The target is the ubiquitin-like protein ATG12 from Ascidiacea, possibly a single domain of it: EDAKTEDDRPTKVDVLLRPAGDAPILKKKKWQVDSAKTVEWVVGFLRKLLKCEDSDSLFLYVNQAFAPSPDRDIGSLYECFGSDEKLVLHYAKTQAWG

The starting binder is a nanobody (VHH), numbered sequentially along its chain: QVQLVESGGGSVQAGGSLRLSCAASGNISSFFLLGWFRQAPGKEREGVAALLVGYGMTYYADSVKGRFTVSLDNAKNTVYLQMNSLKPEDTALYYCAADRDIGSMLLLSEDNYKYWGQGTQVTVSA

A model of the two together, with the target as the first chain:
């Protein structure tokens, strides 16, 4: 019944980025992201980091199966899918329609 | 040890341009992240521009996007901030900052930067 301890809602989320399929392996896989940033923002960051051309596809998945809405914030994803104080996201250059 | 020294500050009328320089005592290409910050009197220091060395990736605060450009000259061991179309709101003490690693995608967060210069004053009069 100790309600005195507040839930610590992080303003920043630890994200672990893992490659899927033929995506390149990042040298730095663990990143801290502002919880207010969207999935689309993270994809944009990754596209620049991976030097994707405009015609290249880049997809972001939760648990290798769920592709979150581009406008969903990272904090919301962490609340729903986070574990062990981190959010694991997979990135892929090919579609996962199978 | 690495030292960062800013120069190029001064006074300019609104609409003018200035180019700030940040010279590194060590090999500047050994850094992964280079950035510029500014602090106006009575305000918190804020990130202005960042560059990821080797990736060619730059990032800017919305308030300066399209007006400021960060660049790196490896041969001169210097990072630059070209400031065009200056406004009185750009008046601040400008700092160069750097780090050999990056923990956060928040490229304009002070927490990413271990090394800091002493600052150079930019004053923009109306």
């Amino acid at each position: 019944e100790d309600a005195k301890t507040e839930d610590d809602r992080p303003t920043k989320v630890d994200v672990l980025l893992r490659p899927a399929g033929d995506a390149p392996i990042l040298k730095k896989k663990k990143w801290q992201v502002d919880s207010a940033k969207t999935v689309e923002w993270v994809v944009g960051f990754l596209r620049k980091l991976l030097k994707c051309e405009d015609s290249d596809s880049l997809f972001l998945y939760v648990n290798q199966a769920f592709a979150p809405s581009p406008d969903r914030d990272i904090g919301s994803l962490y609340e729903c899918f986070g574990s062990d104080e981190k959010l694991v996201l997979h990135y892929a250059k090919t579609q996962a329609w199978g | 040890q690495v030292q960062l020294v800013e120069s190029g500050g001064g006074s300019v009328q609104a609409g003018g341009s200035l180019r700030l320089s940040c010279a590194a005592s060590g090999n500047i290409s050994s850094f992964f992240l280079l950035g510029w910050f500014r602090q106006a009197p009575g305000k918190e220091r804020e990130g202005v521009a960042a560059l990821l060395v080797g990736y060619g990736m730059t990032y800017y605060a919305d308030s300066v996007k399209g007006r400021f450009t960060v660049s790196l000259d490896n041969a001169k061991n210097t990072v630059y901030l070209q400031m065009n179309s200056l406004k009185p709101e750009d008046t601040a003490l400008y700092y160069c900052a750097a780090d050999r690693d990056i923990g956060s995608m928040l490229l304009l967060s002070e927490d990413n930067y271990k090394y800091w210069g002493q600052g150079t004053q930019v004053t923009v009069s109306a």

The target site combines strand residues (K12, V15, L17 and W31 to D34), a helical face (W41, V42, F45, K48 and L49) and loop lysines (K27, K28, K37 and K51). The nanobody's CDR3 forms backbone hydrogen bonds with target K28 and Q32 and sets M105 among hydrophobic side chains, while CDR2 rests Y55 and M57 on the helix. All structures and binding effects described here are predicted by models, and none is an experimental observation. Each mutant is built from, and compared with, the current lead, initially the starting binder.

The predicted effect of Y59→W + I102→M + M105→V is strongly negative. No reliable binding pose emerges, so the new contacts are unknown. In the lead, Y59 has no stable partner, I102 lies on target K28 and W31, and M105 touches W31, V33, W41, V42 and F45. A short, branched valine may be unable to fill methionine's place, although the three mutations cannot be separated here.

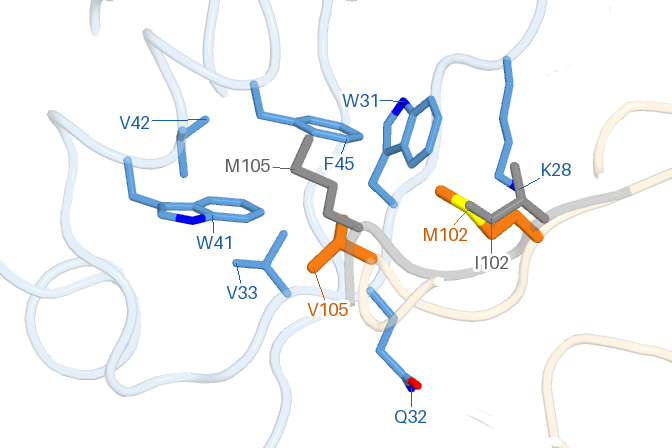
M105→V and I102→M near target K28, W31, W41 and F45, with old side chains gray, new ones orange and target residues blue. Each close-up shows one of several predicted models, with close polar atoms joined by dashes; the text goes by what most predictions agree on, which may be fewer bonds.

Y59→I + L107→V leaves predicted binding essentially unchanged. In CDR2, I59 gains contact with target F45, and in CDR3, V107 touches that ring as leucine did. Both aliphatic side chains appear tolerated at this aromatic surface, but neither mutation is retained.

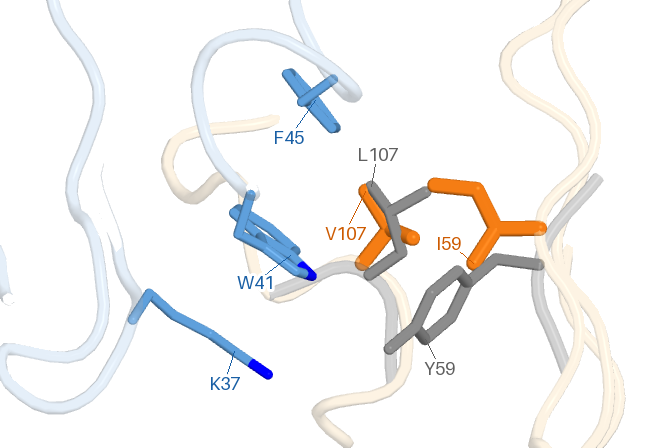
L107→V and Y59→I beside target K37, W41 and F45.

L106→E, in CDR3, is computed to be favorable. The leucine lay against target D34, a poor partner for a hydrocarbon. Glutamate forms a salt bridge with target K37 and packs against K37 and W41, which presumably outweighs having its charge close to D34. This mutant becomes the current lead.

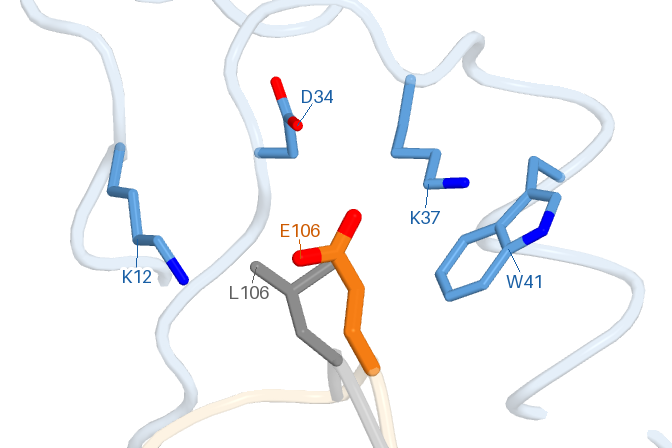
L106→E among target K12, D34, K37 and W41.

For G56→L + L107→G, the predicted effect is negative. CDR2 position 56 makes no lasting target contact with either residue, while glycine at 107 gives up the packing on target F45. Binder Y55 gains contact with target W31, but lost hydrophobic cover or altered loop flexibility may count for more.

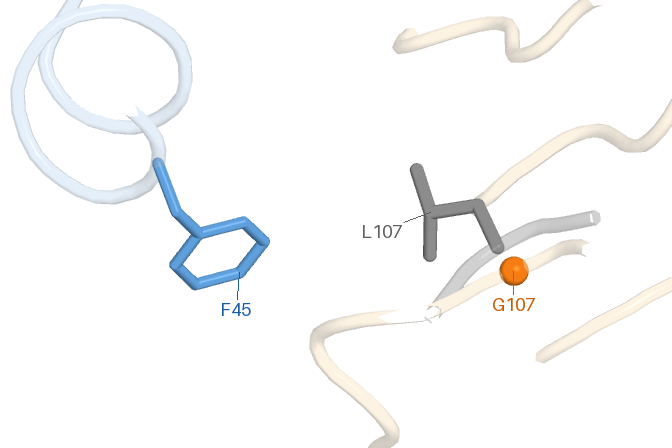
L107→G next to target F45.

G103→R + S104→F has a positive predicted effect. Arginine keeps the backbone pairing with target Q32 and adds a side-chain hydrogen bond to it, while phenylalanine extends the packing at 104 from Q32 to K12. Their CDR3 neighbors also engage the strands more closely: M105 reaches target V15, and E106 touches V33 and hydrogen-bonds to the D34 backbone. The E106 bridge to K37 and the L107 contact with F45 are lost, apparently an acceptable exchange. Both mutations are carried forward.

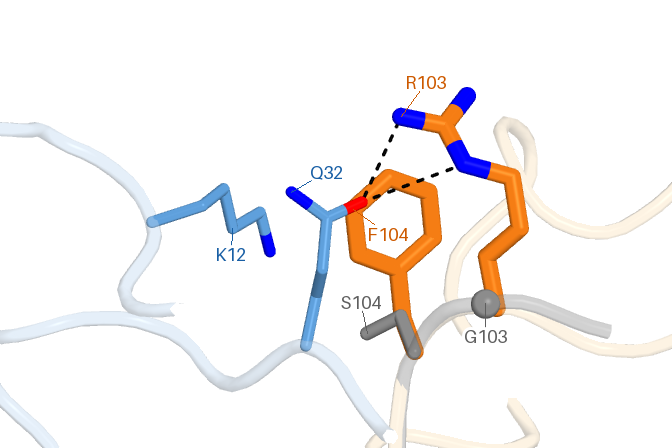
S104→F and G103→R against target K12 and Q32.

R103→E + F104→S + E106→L is computed to be strongly unfavorable. Position 103 keeps only its backbone bond to target Q32, and serine merely grazes W31 and Q32. Leucine cannot reproduce the salt bridge that E106 now makes with target K12, or its hydrogen bond to the D34 backbone. Binder M105 also loses target V15, suggesting a looser fit along the strands.

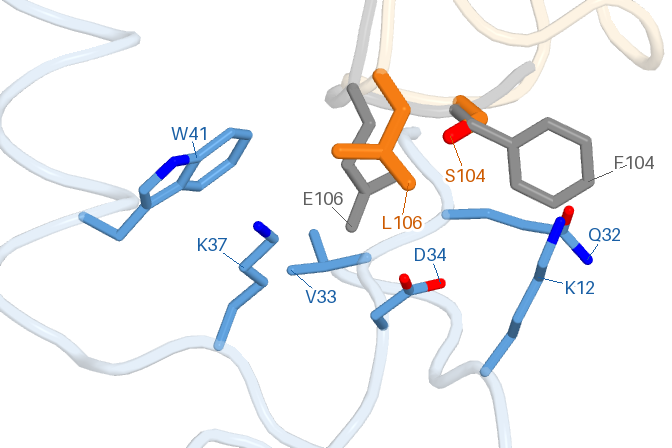
E106→L and F104→S near target K12, Q32, D34, K37 and W41.

With D101→R + R103→L, the predicted effect is negative. D101 touches target K28 only lightly in the lead, and arginine, which shares the lysine's charge, makes no stable contact at all. L103 preserves the backbone pairing but cannot hydrogen-bond to target Q32 through its side chain. Either change could account for the loss.

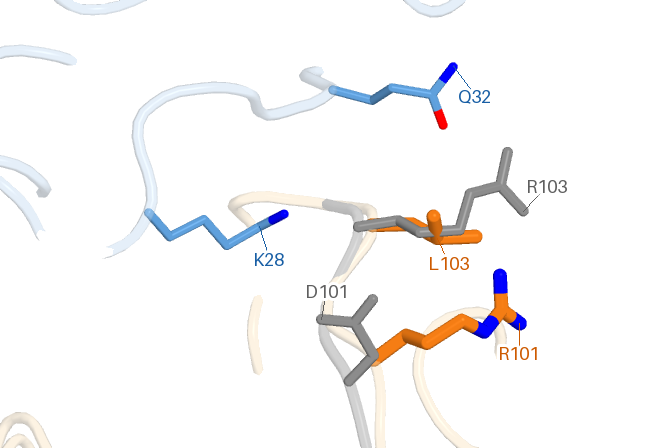
R103→L and D101→R beside target K28 and Q32.

F104→S + E106→L is computed to be highly unfavorable. Serine scarcely reaches target Q32, leucine retains only D34, and both lose K12, while binder M105 again loses V15. Because R103 is intact here, reverting 104 and 106 together is enough for a large predicted loss without any change at 103.

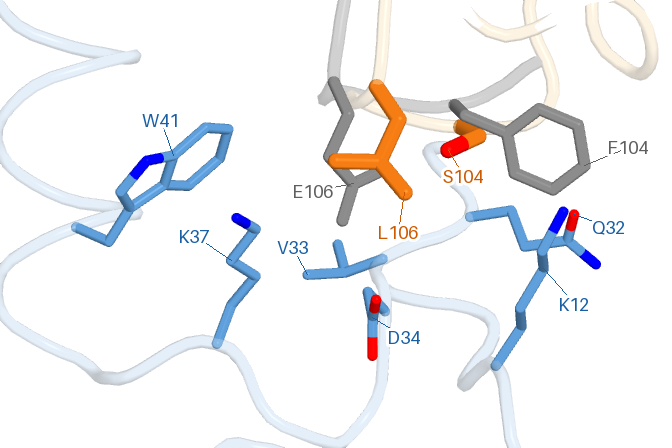
E106→L and F104→S facing target K12, Q32, V33, D34 and K37.

On its own, I102→M has a large negative predicted effect. Methionine keeps the backbone hydrogen bond to target K28 and the contact with W31, but no longer packs on K28, which the binder's F32 now touches. M105 loses target V15 as well. These modest changes only partly explain the result, though the more rigid, β-branched isoleucine may help hold CDR3 in shape.

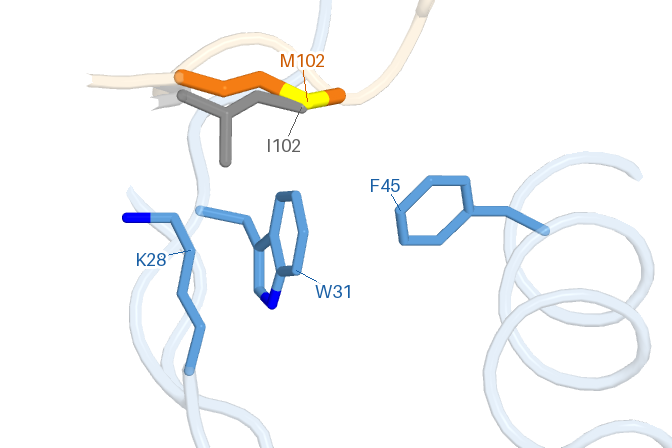
I102→M with target K28, W31 and F45.

The computed effect of M57→L + F104→N is unfavorable. In CDR2, methionine spans target F45, K48 and L49, whereas leucine reaches only K48. Asparagine hydrogen-bonds to target Q32 but gives up the ring's packing there and on K12. Binder E106 regains its bridge to K37 while losing V33 and the D34 backbone, so the cost may arise in either loop.

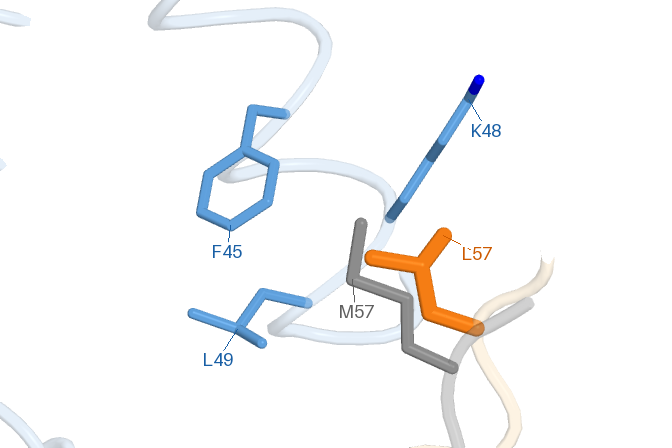
M57→L against target F45, K48 and L49.

F104→S + E106→L + L107→V also has a negative predicted effect. Serine and leucine again forfeit target K12, and L106 touches only W41. V107, however, packs on target F45 where leucine barely reached it, and binder Y59 replaces M57 on that ring. These contacts may explain why the loss is milder than with the first two mutations alone.

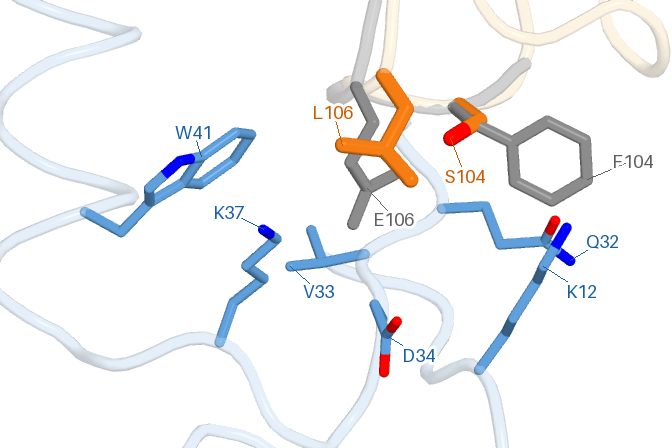
E106→L and F104→S alongside target K12, Q32, D34 and W41.

L52→K is computed to be severely unfavorable, and no dependable pose is obtained. This CDR2 leucine only brushes target W31 and L49. A lysine would bring positive charge to that nonpolar patch on a lysine-rich site, and might also disturb the binder's own loop packing.

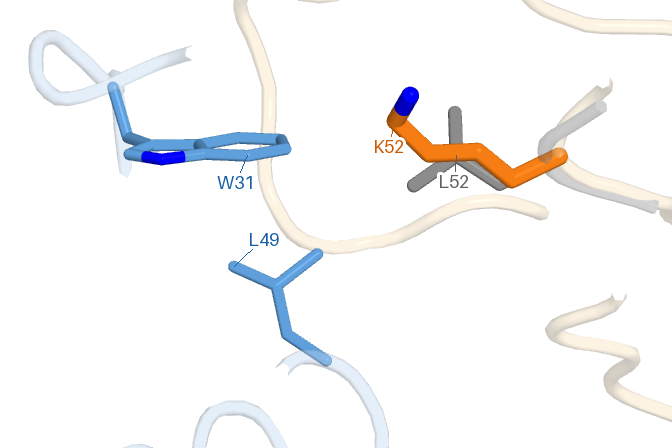
L52→K near target W31 and L49.

The predicted effect of R103→W is strongly negative. The backbone pairing with target Q32 survives, but the side-chain hydrogen bond disappears and the indole finds no packing partner. Binder M105 loses target V15 and E106 loses its packing on D34, although D111 forms a salt bridge with K12. Arginine's flexible, polar side chain seems to suit this strand edge much better than a bulky ring.

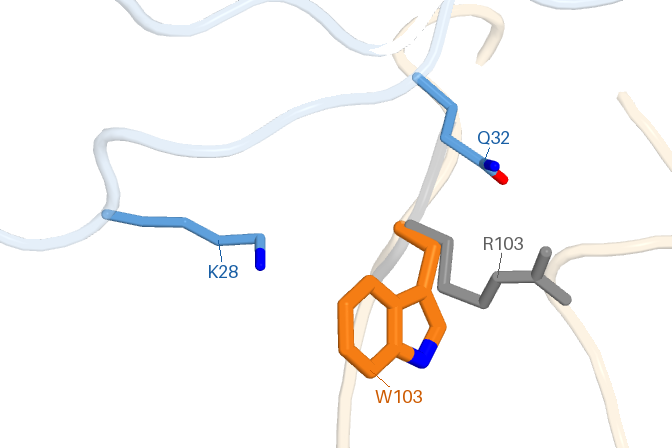
R103→W beside target K28 and Q32.

L52→E is computed to be unfavorable. The light contacts with target W31 and L49 vanish, while binder Y55 picks up target L26 and K27. Since both charges are disfavored at 52, the position probably needs nonpolar character, with the acid perhaps less disruptive among the target's lysines.

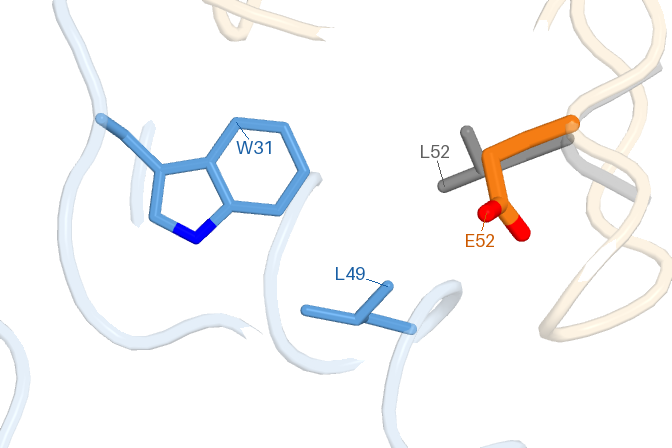
L52→E near target W31 and L49.

For M57→E + R103→S + E106→D, the predicted effect is markedly negative. E57 gains a salt bridge with target K51 but leaves F45 and L49, and S103 loses the side-chain bond to Q32. D106, one methylene shorter than glutamate, touches only W41, missing both K12 and the D34 backbone. Reach may therefore matter as well as charge at 106, although this mutant does not isolate it.

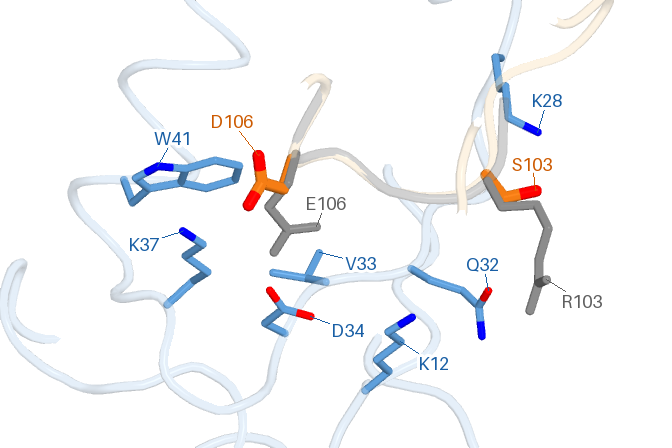
E106→D and R103→S with target K12, Q32, D34, K37 and W41.

G54→D + Y59→W + L107→V is computed to be favorable. Tyrosine at 59 touches only target K48 in the lead, whereas the larger tryptophan covers F45 too. D54 lies loosely against target K27, and V107, like the leucine, only grazes F45. Elsewhere in CDR2, T58 gains a backbone hydrogen bond to K48, and M57 trades F45 for K51. Better coverage of the helix is a plausible cause, but no single mutation can be credited. All three enter the current lead.

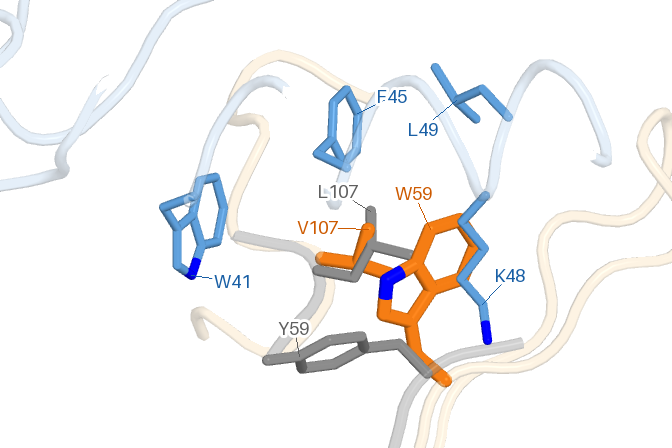
Y59→W and L107→V along target W41, F45, K48 and L49.

W59→Q + F104→S has a negative predicted effect. Glutamine leaves target F45 and hardly touches K48, serine loses the packing on K12 and Q32, and binder M105 withdraws from V15 and L17. New hydrogen bonds from binder Y55 to the target backbone and a restored salt bridge from E106 to K37 apparently cannot replace the two rings.

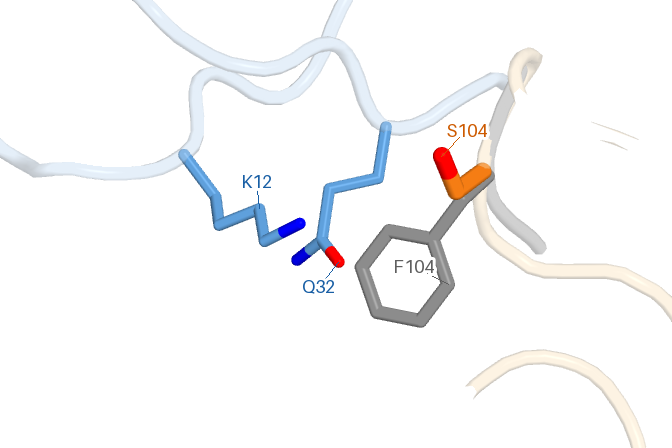
F104→S next to target K12 and Q32.

The computed effect of T58→Y + I102→R is very unfavorable, with no trustworthy pose. In the lead, T58 and I102 form backbone hydrogen bonds to target K48 and K28, respectively. Arginine would place a positive charge beside K28 where isoleucine supplies nonpolar packing. This fits the earlier sensitivity of 102, but the bulky tyrosine may also contribute.

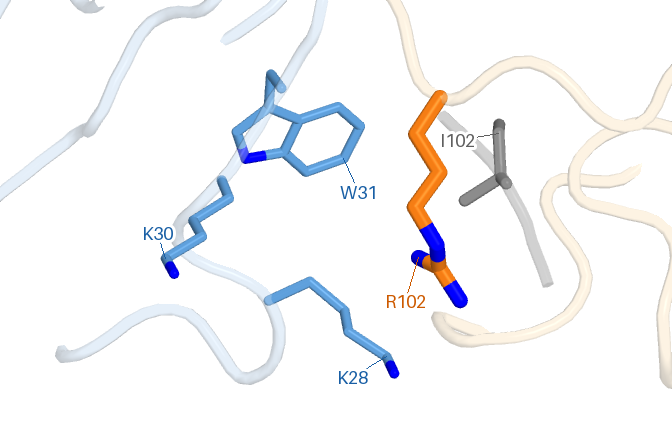
I102→R near target K28, K30 and W31.

Y55→V + M57→A has a positive predicted effect. V55 gives up tyrosine's packing on target L49 and makes a backbone hydrogen bond to K51. Alanine only skims K48, L49 and K51, where methionine packed, and binder V107 settles onto F45. Smaller side chains may let CDR2 sit more comfortably, though the contacts alone do not explain the gain. Both mutations are kept.

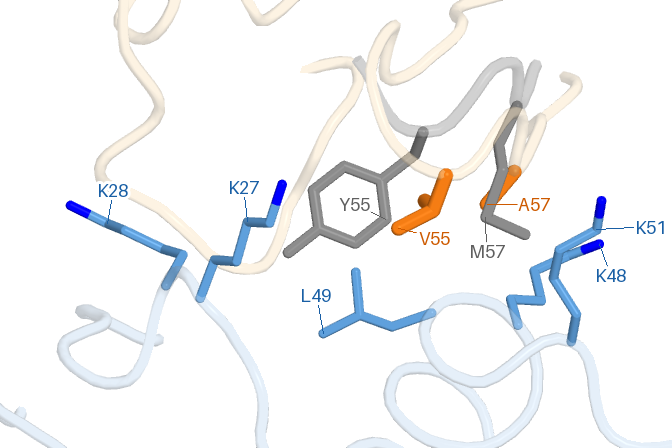
Y55→V and M57→A among target K27, K28, K48, L49 and K51.

This mutant is the best design overall, with a confidently modelled interface and predicted binding far better than that of the starting binder. It carries G54→D + Y55→V + M57→A + Y59→W + G103→R + S104→F + L106→E + L107→V: QVQLVESGGGSVQAGGSLRLSCAASGNISSFFLLGWFRQAPGKEREGVAALLVDVGATWYADSVKGRFTVSLDNAKNTVYLQMNSLKPEDTALYYCAADRDIRFMEVLSEDNYKYWGQGTQVTVSA

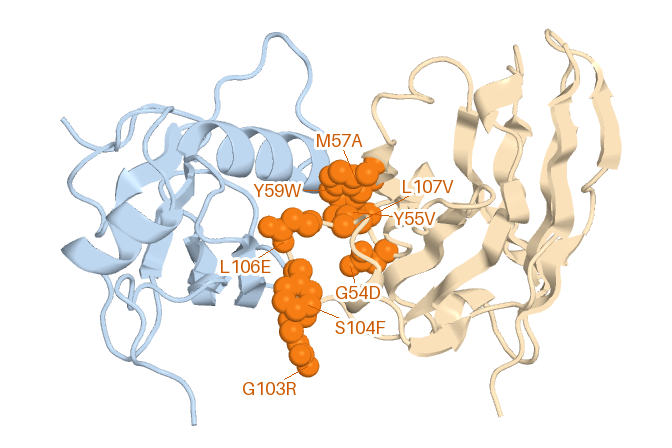
The whole final complex, with the target pale blue, the binder pale orange and side chains that differ from the start as orange spheres.

Against this target, the predictions favor a CDR3 fastened by backbone hydrogen bonds to K28 and Q32. They favor an acid at 101 near target K28, isoleucine at 102 on W31, arginine at 103 along Q32, an aromatic ring at 104 over K12 and Q32, and glutamate at 106, within reach of K12 or K37 and the D34 backbone. Methionine at 105 supplies the hydrophobic center, spanning target V15, L17, W31, V33, W41, V42 and F45, although it is never varied alone.

On the helix, the predictions favor tryptophan at 59 and a small aliphatic residue at 107 covering target F45, with compact side chains at 55 and 57 and backbone bonds from 55 and 58 to K51 and K48. These preferences rest on combined mutations. The clearest changes to avoid, each computed to be unfavorable alone, are a charge at 52, methionine at 102 and tryptophan at 103. Small polar residues at 104 and leucine or aspartate at 106 are also disfavored in the combinations tried.